# Edits to an antibody Fv modelled against a heavy-metal-associated domain

The target was a heavy-metal-associated domain-containing protein from Bacteroidota, and the sequence used may represent a single domain.

Target sequence: MIKVFKTNIDSPDHADLVKNSLLMKFPGFRIDFDLEDSDRILRVEGGYFRAEEISGCLKEHGFTCVDLPIDLSFDI

Starting Fv: VH: EVQLQQFGAELVKPGASVKISCKASGYTFTLYDMDWVKQSHGKSLEWIGDIGTESGEAVYNQKFKGKATLTVDKSSSTAYMELRSLTSEDTAIYYCARGQGGVLQHWGQGTSVTVSS VL: DIVMTQSPSSLSVSAGEKVTMSCKSSQSLLDIDTGYNFLAWYQQKPGQPPKLLISGASKRASGVPDRFTGSGSGTDFTLTISSVQAEDLAVYYCQNYLDYPATFGAGTKLELK

Here is the predicted structure of the unmutated complex.
Amino acid sequence: MIKVFKTNIDSPDHADLVKNSLLMKFPGFRIDFDLEDSDRILRVEGGYFRAEEISGCLKEHGFTCVDLPIDLSFDI
Amino acid sequence: EVQLQQFGAELVKPGASVKISCKASGYTFTLYDMDWVKQSHGKSLEWIGDIGTESGEAVYNQKFKGKATLTVDKSSSTAYMELRSLTSEDTAIYYCARGQGGVLQHWGQGTSVTVSS
Amino acid sequence: DIVMTQSPSSLSVSAGEKVTMSCKSSQSLLDIDTGYNFLAWYQQKPGQPPKLLISGASKRASGVPDRFTGSGSGTDFTLTISSVQAEDLAVYYCQNYLDYPATFGAGTKLELK
């Protein structure tokens, strides 16, 4: 399962903090950031999970996290 | 301490519905999914579905679509499962379990549902 | 649906013996990029709910004794109890959590002679 999020994470140090926290909760997931994107993209891939499990973790660290629906793919 | 409180037994008639509860304590309710699992006597575990406790969105095993309805009440940290149109095949123990990424970390004691004619 | 097949259905052993039980999935539970297997083991003692033993095929949950070892990868997984104790009398279930729906094996019942 893959989900993509808009965040307000604005630095590599904050991205590393959030990535480490997510990996403690979701071992074996792939966590990728695109901080140069205007939406400060977080991409999460792994087994099955809910968007609210990811946004809840970011909220605990003081960051916003909004699920971006993938049903409007621009690549395919 | 994480606790999931379930009521121990329900005796119901065929064709009726039953709503069983799972009250959570000892953690932040909206940070984890709630899963529901059926166990018929002497049989394996069957995953019924899970519910997002913040969103209230449920995913069901197709076998239980139309049989089970999952809901949550965030204000009381309580998850519910309603079973409708009960038959003898619904006689089982029903567990709630706190889920994270599909791992069922903590389980309630189960509610025994007996469907008798 | 991912089918989980456990063998044997039951085992009868003496205390202190080593036991091994098998769980096979109908498709791979391995994420090749991370090396993670989306496989859990649960212990259910008589009259009790299931209890998480192992996640990620090999990581013991908090409070689980060292005599419990999970191993395997992909489609073939093993639970090993190095020296069976009286309190280990239970049914053991494996579970897929890679894809919806979650699915369980039929269980392996461990009995003491």

The site comprised helical residues Lys25, Glu52, Glu53, Lys59 and Glu60, strand residues Met1, Arg30 and Gly46, and loop residues Phe26 to Phe29, Gly47, Tyr48 and Arg50. The prefixes H: and L: mark the binder's heavy and light chains, each numbered sequentially, and unprefixed residues belong to the target. All structures and outcomes were computed, not measured. Each step edited the parent sequence, meaning the best design up to that point, and was compared with it.

## Step 1: H:Asp50Gly + H:Ser55Asp

With H:Asp50Gly + H:Ser55Asp, binding was expected to fall far below that of the parent sequence. In CDR-H2, H:Asp50 had formed a salt bridge with Arg50, and H:Ser55 had hydrogen-bonded to Glu52. The variant could not be placed reliably. Removing one charge partner and putting an acid beside Glu52 could each have contributed.

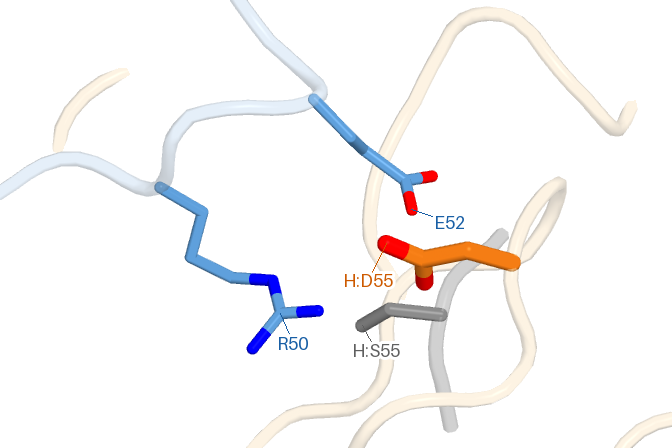
H:Ser55Asp with Arg50 and Glu52; close-ups show the old side chain in gray, the new in orange and target residues in blue. The close-ups each come from a single predicted structure, whose polar contacts are dashed; some don't hold up in repeat predictions, and the text doesn't count them.

## Step 2: H:Asp50Ile + H:Glu54Asp

The pair H:Asp50Ile + H:Glu54Asp greatly underperformed the parent sequence in the prediction. No dependable binding mode emerged. Isoleucine could not supply the salt bridge to Arg50, while aspartate shortened a CDR-H2 side chain that had rested against Glu52.

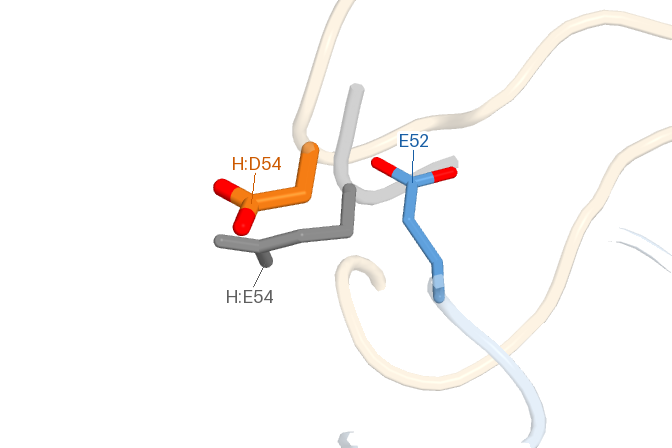
H:Glu54Asp with Glu52.

## Step 3: H:Gly52Asn + H:Gln100Ile

Carrying H:Gly52Asn + H:Gln100Ile, the binder was predicted to bind much worse. H:Gly52 in CDR-H2 had grazed Arg50 and Glu52, and H:Gln100 in CDR-H3 had lain against Lys25 and Phe26. The modelled complex was too uncertain to show what replaced these contacts.

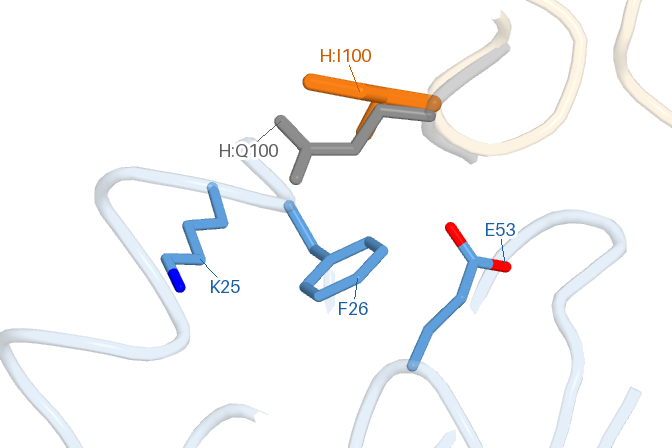
H:Gln100Ile with Lys25, Phe26 and Glu53, the variant overlaid on the parent's pose.

## Step 4: H:Leu31Ile + L:Tyr97Ile

For H:Leu31Ile + L:Tyr97Ile, computed affinity sank below that of the parent sequence. H:Leu31 in CDR-H1 had packed against Gly56 and Glu60, and L:Tyr97 in CDR-L3 against Tyr48. Both isoleucines only brushed the target, suggesting that their branched shape filled these spaces less well.

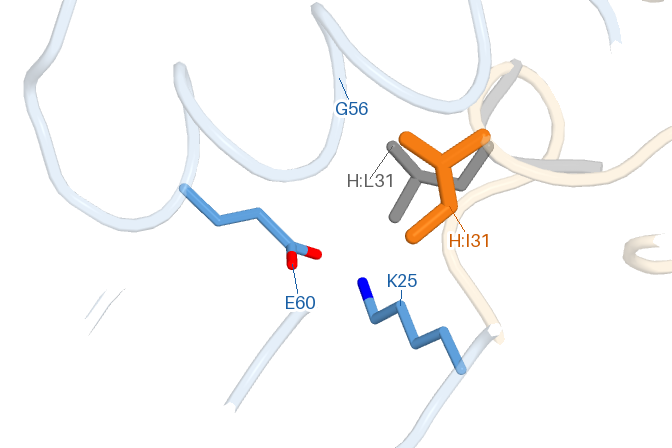
H:Leu31Ile with Lys25, Gly56 and Glu60.

## Step 5: L:Leu98Tyr + L:Tyr100Ala

After L:Leu98Tyr + L:Tyr100Ala, predicted binding improved. In CDR-L3, L:Tyr98 kept the main-chain hydrogen bond with Tyr48 and added packing against Gly47. L:Ala100 still touched Tyr48 but no longer Met1.

H:Asp50 gained packing and a hydrogen bond with Tyr48 while losing its backbone bond to Arg50. Contacts of L:Phe38 with Gly46 and L:Tyr97 with Tyr48 also lapsed. Relocating the aromatic bulk may have let Tyr48 settle nearer the heavy chain, although neither edit was tested alone. Both entered the parent sequence.

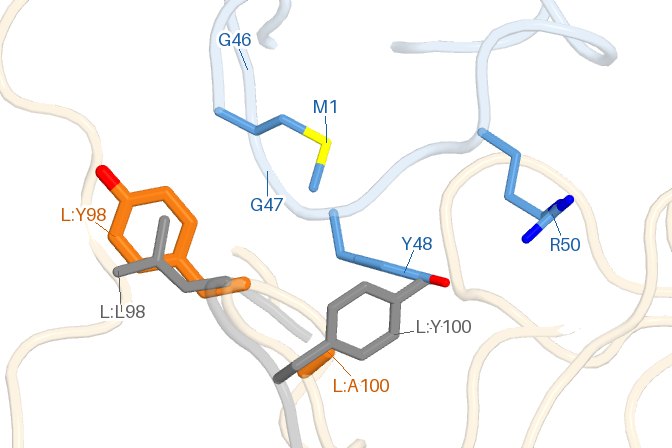
L:Leu98Tyr + L:Tyr100Ala with Met1, Gly46, Gly47, Tyr48 and Arg50.

## Step 6: H:Tyr32Arg + H:Ser55Gln

With H:Tyr32Arg + H:Ser55Gln, binding was expected to decrease. Neither residue at H:32 in CDR-H1 touched the target consistently. H:Gln55 retained the backbone bond to Glu52 but exchanged serine's side-chain hydrogen bond for packing, and H:Leu31 lost Gly56. A short hydroxyl may have suited this carboxylate better.

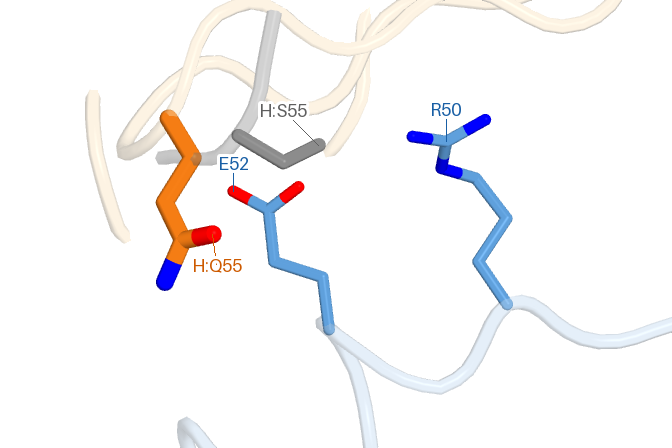
H:Ser55Gln with Arg50 and Glu52.

## Step 7: H:Ser55Tyr + H:Gly101Ile

The pair H:Ser55Tyr + H:Gly101Ile fell far short of the parent sequence in the prediction. The binder adopted a different pose, with H:Tyr55 making no lasting contact. H:Gly101 in CDR-H3 had bonded to Glu53 through its backbone, whereas H:Ile101 met Asp32, Phe33, Asp34 and Arg43. The original arrangement perhaps lacked room for one or both larger residues.

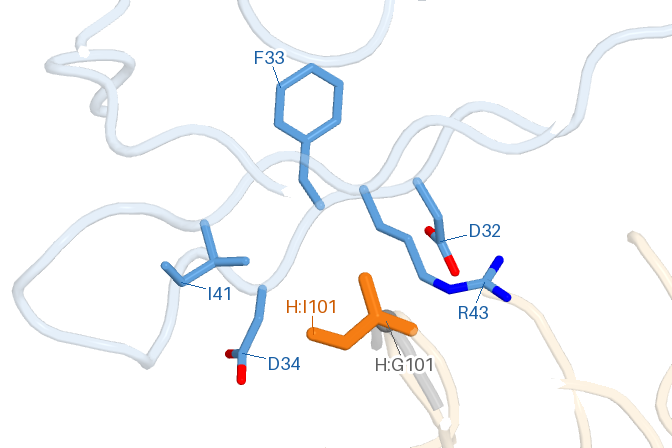
H:Gly101Ile with Asp32, Phe33, Asp34, Ile41 and Arg43, the old binder overlaid on the new pose.

## Step 8: H:Gly52Asp

Carrying H:Gly52Asp, the binder was predicted to bind worse. The new carboxylate pressed against the like-charged Glu52. H:Glu54 and H:Ser55 lost their backbone bonds to that residue, and H:Asp33 its salt bridge with Arg50, despite new CDR-H1 contacts with Lys59 and Glu60. Crowding would also fit step 3, with repulsion a likely extra cost here.

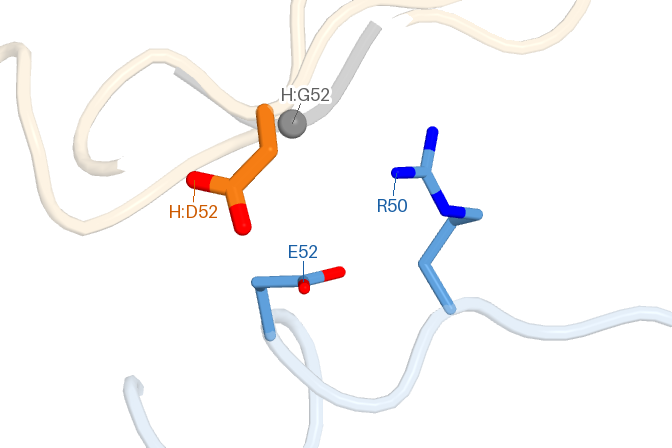
H:Gly52Asp with Arg50 and Glu52.

## Step 9: L:Tyr36Arg

For L:Tyr36Arg, computed affinity dropped far below that of the parent sequence. The CDR-L1 tyrosine had covered Pro27 and Gly28, and no trustworthy pose was found without it. A flexible, charged chain was probably a poor substitute for a flat ring on this uncharged patch.

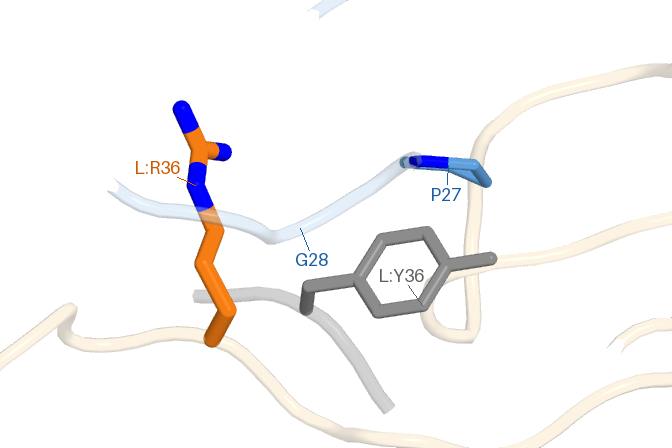
L:Tyr36Arg with Pro27 and Gly28.

## Step 10: H:Ile51Phe + L:Tyr36His

After H:Ile51Phe + L:Tyr36His, predicted binding was greatly reduced. L:His36 kept both of tyrosine's contacts and added a hydrogen bond to the Pro27 backbone. H:Phe51, like isoleucine, only skimmed Arg50, but H:Glu54 and H:Ser55 lost their backbone bonds to Glu52. Phenylalanine may have distorted CDR-H2, though the smaller ring at L:36 could also have mattered.

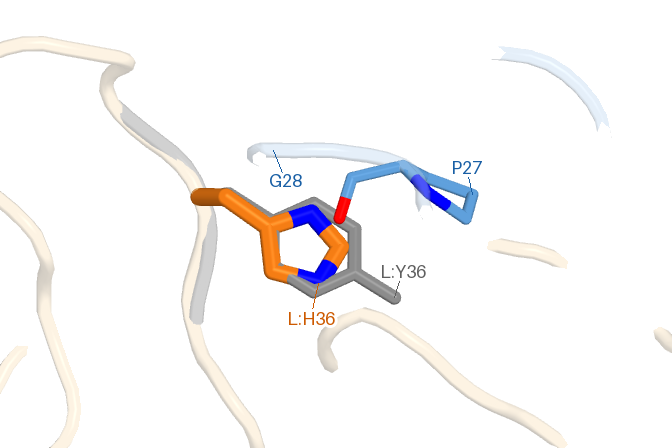
L:Tyr36His with Pro27 and Gly28.

## Step 11: H:Asp50Glu

With H:Asp50Glu, binding was expected to decrease sharply. Glutamate preserved the Arg50 salt bridge but lost the hydrogen bond to Tyr48 and brought its charge near Glu53. L:Thr34 also lost contact with Arg30. Charge alone thus appeared insufficient, with one extra methylene misplacing the carboxylate.

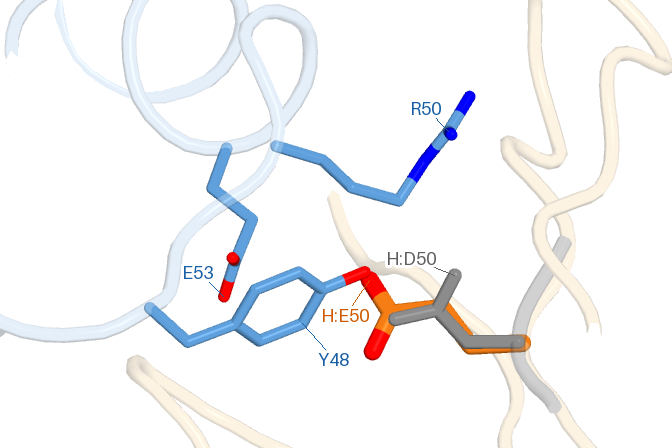
H:Asp50Glu with Tyr48, Arg50 and Glu53.

## Step 12: H:Gly52Arg + H:Gly99Ser

The pair H:Gly52Arg + H:Gly99Ser performed far worse than the parent sequence in the prediction. The glycines had lightly touched Arg50 and Glu52, and Glu53, respectively, and the variant gave no reliable complex. Neutral, acidic and basic replacements at H:52 had now all accompanied losses, pointing to limited space, although only aspartate was tested alone.

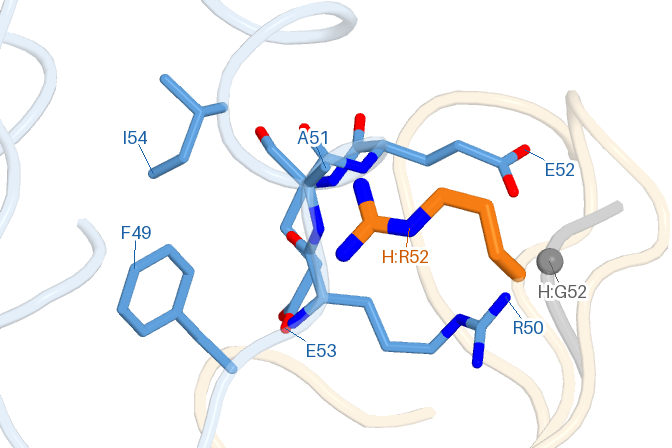
H:Gly52Arg with target residues Phe49 to Ile54, the variant overlaid on the parent's pose.

## Step 13: L:Ala102Leu

Carrying L:Ala102Leu, the binder was predicted to bind better. This CDR-L3 alanine had made no steady contact, whereas leucine reached Tyr48. L:Tyr97 gained a main-chain hydrogen bond with Tyr48 and L:Phe38 regained Gly46, while L:Tyr98 lost Gly47. The larger hydrophobic side chain probably filled space beside the target's ring. The edit was carried forward.

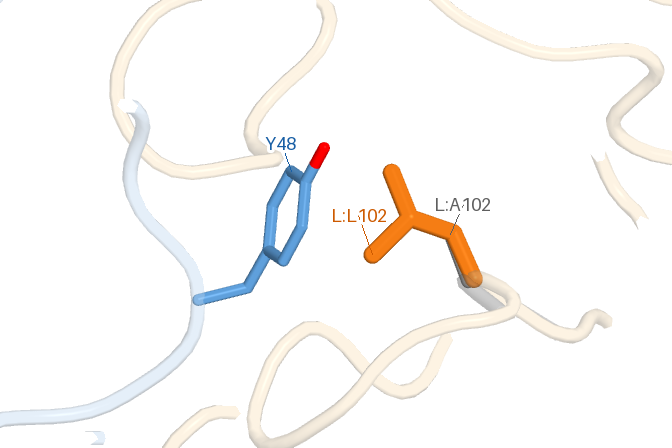
L:Ala102Leu with Tyr48.

## Step 14: H:Thr53Arg

For H:Thr53Arg, computed affinity stayed about level with that of the parent sequence. Threonine in CDR-H2 had bonded to Glu52 through its own backbone. Arginine packed against Glu52 and bonded to that residue's backbone, but formed no salt bridge, and H:Asp33 lost packing with Glu53. These changes seemingly cancelled, and the edit was not retained.

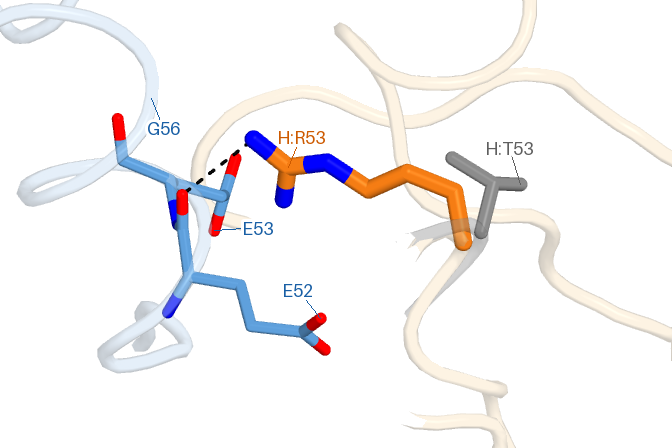
H:Thr53Arg with Glu52, Glu53 and Gly56.

## Step 15: H:Ala58Asp

After H:Ala58Asp, predicted binding was essentially unchanged. Both side chains at this CDR-H2 position made only marginal contact with Arg50, so the added acid apparently lay poorly placed to pair with it. The parent sequence was kept.

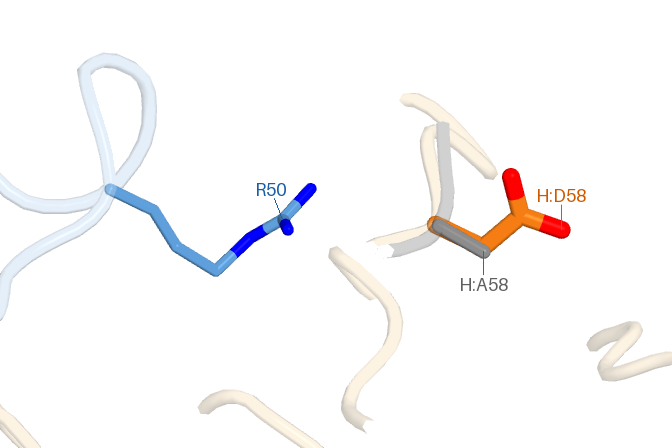
H:Ala58Asp with Arg50.

## Step 16: H:Asp50Tyr + H:Gln100Tyr

With H:Asp50Tyr + H:Gln100Tyr, binding was expected to decrease. H:Tyr50 lay against Arg50 without the former salt bridge or Tyr48 contacts. H:Tyr100 still covered Lys25 and Phe26 but lacked glutamine's hydrogen bond to the Lys25 backbone. H:Asp35 gained a salt bridge with Arg50, perhaps softening the loss, while H:Asp33 shifted its packing to Glu52 and H:Glu54 lost its backbone bond.

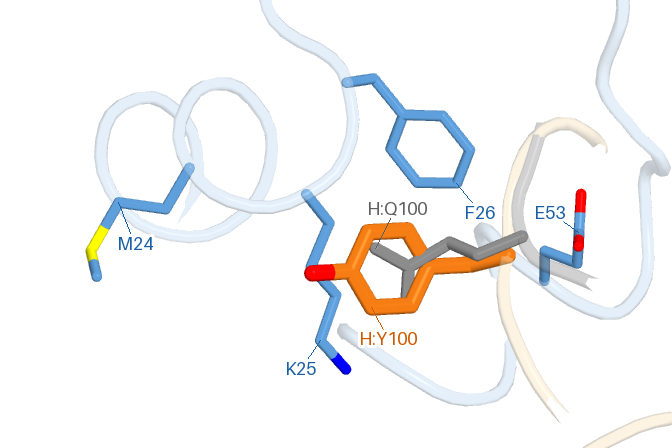
H:Gln100Tyr with Met24, Lys25, Phe26 and Glu53.

## Step 17: H:Thr53Glu + L:Tyr36Asn

The pair H:Thr53Glu + L:Tyr36Asn underperformed the parent sequence in the prediction. H:Glu53 lost the backbone bond to Glu52, and L:Asn36 touched Gly28 but not Pro27. L:Asp33 lost its Arg30 salt bridge and, with L:Asp31, approached the like-charged Glu45. L:Thr34 lost its bond to Gly28. CDR-L1 may have slipped without the tyrosine ring, although the heavy-chain edit could have shared the cost.

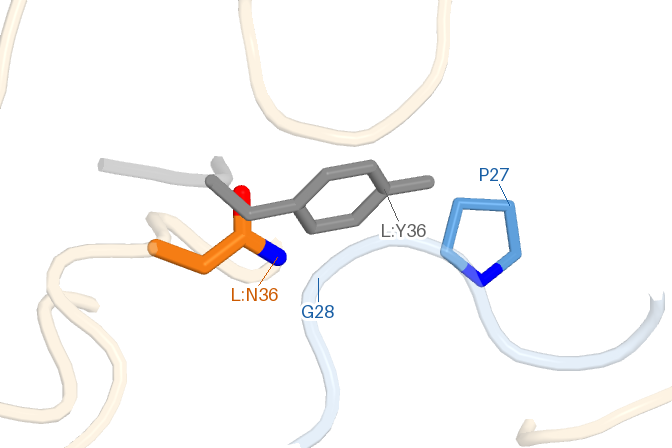
L:Tyr36Asn with Pro27 and Gly28.

## Step 18: H:Leu31Lys + H:Asp33Leu

Carrying H:Leu31Lys + H:Asp33Leu, the binder was predicted to bind better. In CDR-H1, H:Lys31 kept its packing against Glu60 and added a salt bridge. H:Asp33 had paired with Arg50 but sat close to the acidic Glu52 and Glu53, whereas leucine packed against all three. H:Val59 also gained contact with Arg50. The new ion pair and relief of repulsion plausibly outweighed the lost bridge, though their shares were not separated. Both edits were kept.

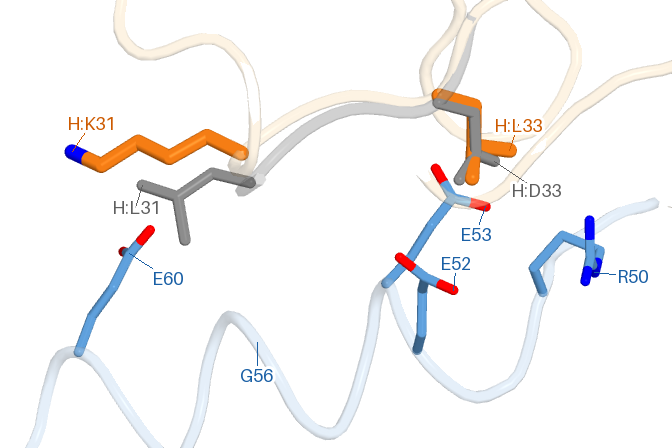
H:Leu31Lys + H:Asp33Leu with Arg50, Glu52, Glu53, Gly56 and Glu60.

## The resulting design

The best design combined H:Leu31Lys + H:Asp33Leu + L:Leu98Tyr + L:Tyr100Ala + L:Ala102Leu. Its interface was modelled with confidence, and its predicted binding far exceeded that of the starting Fv.

Final Fv: VH: EVQLQQFGAELVKPGASVKISCKASGYTFTKYLMDWVKQSHGKSLEWIGDIGTESGEAVYNQKFKGKATLTVDKSSSTAYMELRSLTSEDTAIYYCARGQGGVLQHWGQGTSVTVSS VL: DIVMTQSPSSLSVSAGEKVTMSCKSSQSLLDIDTGYNFLAWYQQKPGQPPKLLISGASKRASGVPDRFTGSGSGTDFTLTISSVQAEDLAVYYCQNYYDAPLTFGAGTKLELK

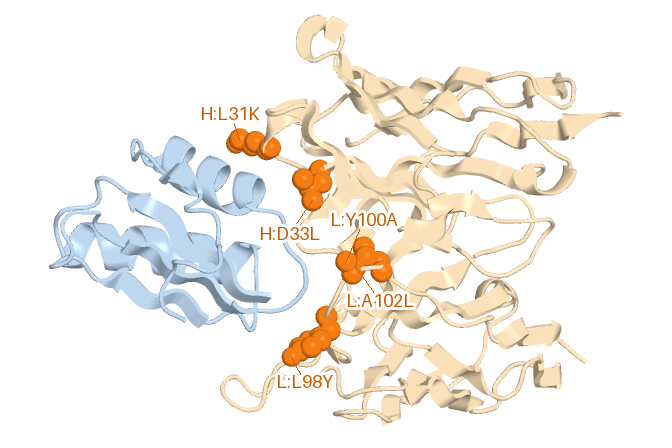
The whole final complex, with the target pale blue, the binder pale orange and side chains differing from the start as orange spheres.

## What the predictions favored

Around Tyr48, the predictions favored a close enclosure: leucine at L:102, tyrosine at L:98 together with alanine at L:100, framework H:Trp47, and main-chain bonds from L:97 and L:98. Aspartate at H:50 linked Tyr48 to Arg50, and every replacement, even glutamate, accompanied weaker predicted binding.

Along the acidic helix, they favored lysine at H:31 facing Glu60, combined with uncharged leucine at H:33 against Arg50, Glu52 and Glu53. Glu52 was best served by glycine at H:52, serine at H:55 and intact CDR-H2 backbone bonds. Across Lys25 to Arg30, the preferred design kept glutamine at H:100, a tyrosine ring at L:36 over Pro27 and Gly28, and the salt bridge from L:Asp33 to Arg30.

The predictions disfavored extra acidic groups near Glu52 and Glu53 and replacement of L:Tyr36. Added bulk at H:51, H:55, H:99 or H:101 also appeared unfavorable, on evidence from paired edits only. Complementary charges that formed no salt bridge, as at H:53 and H:58, brought no predicted gain.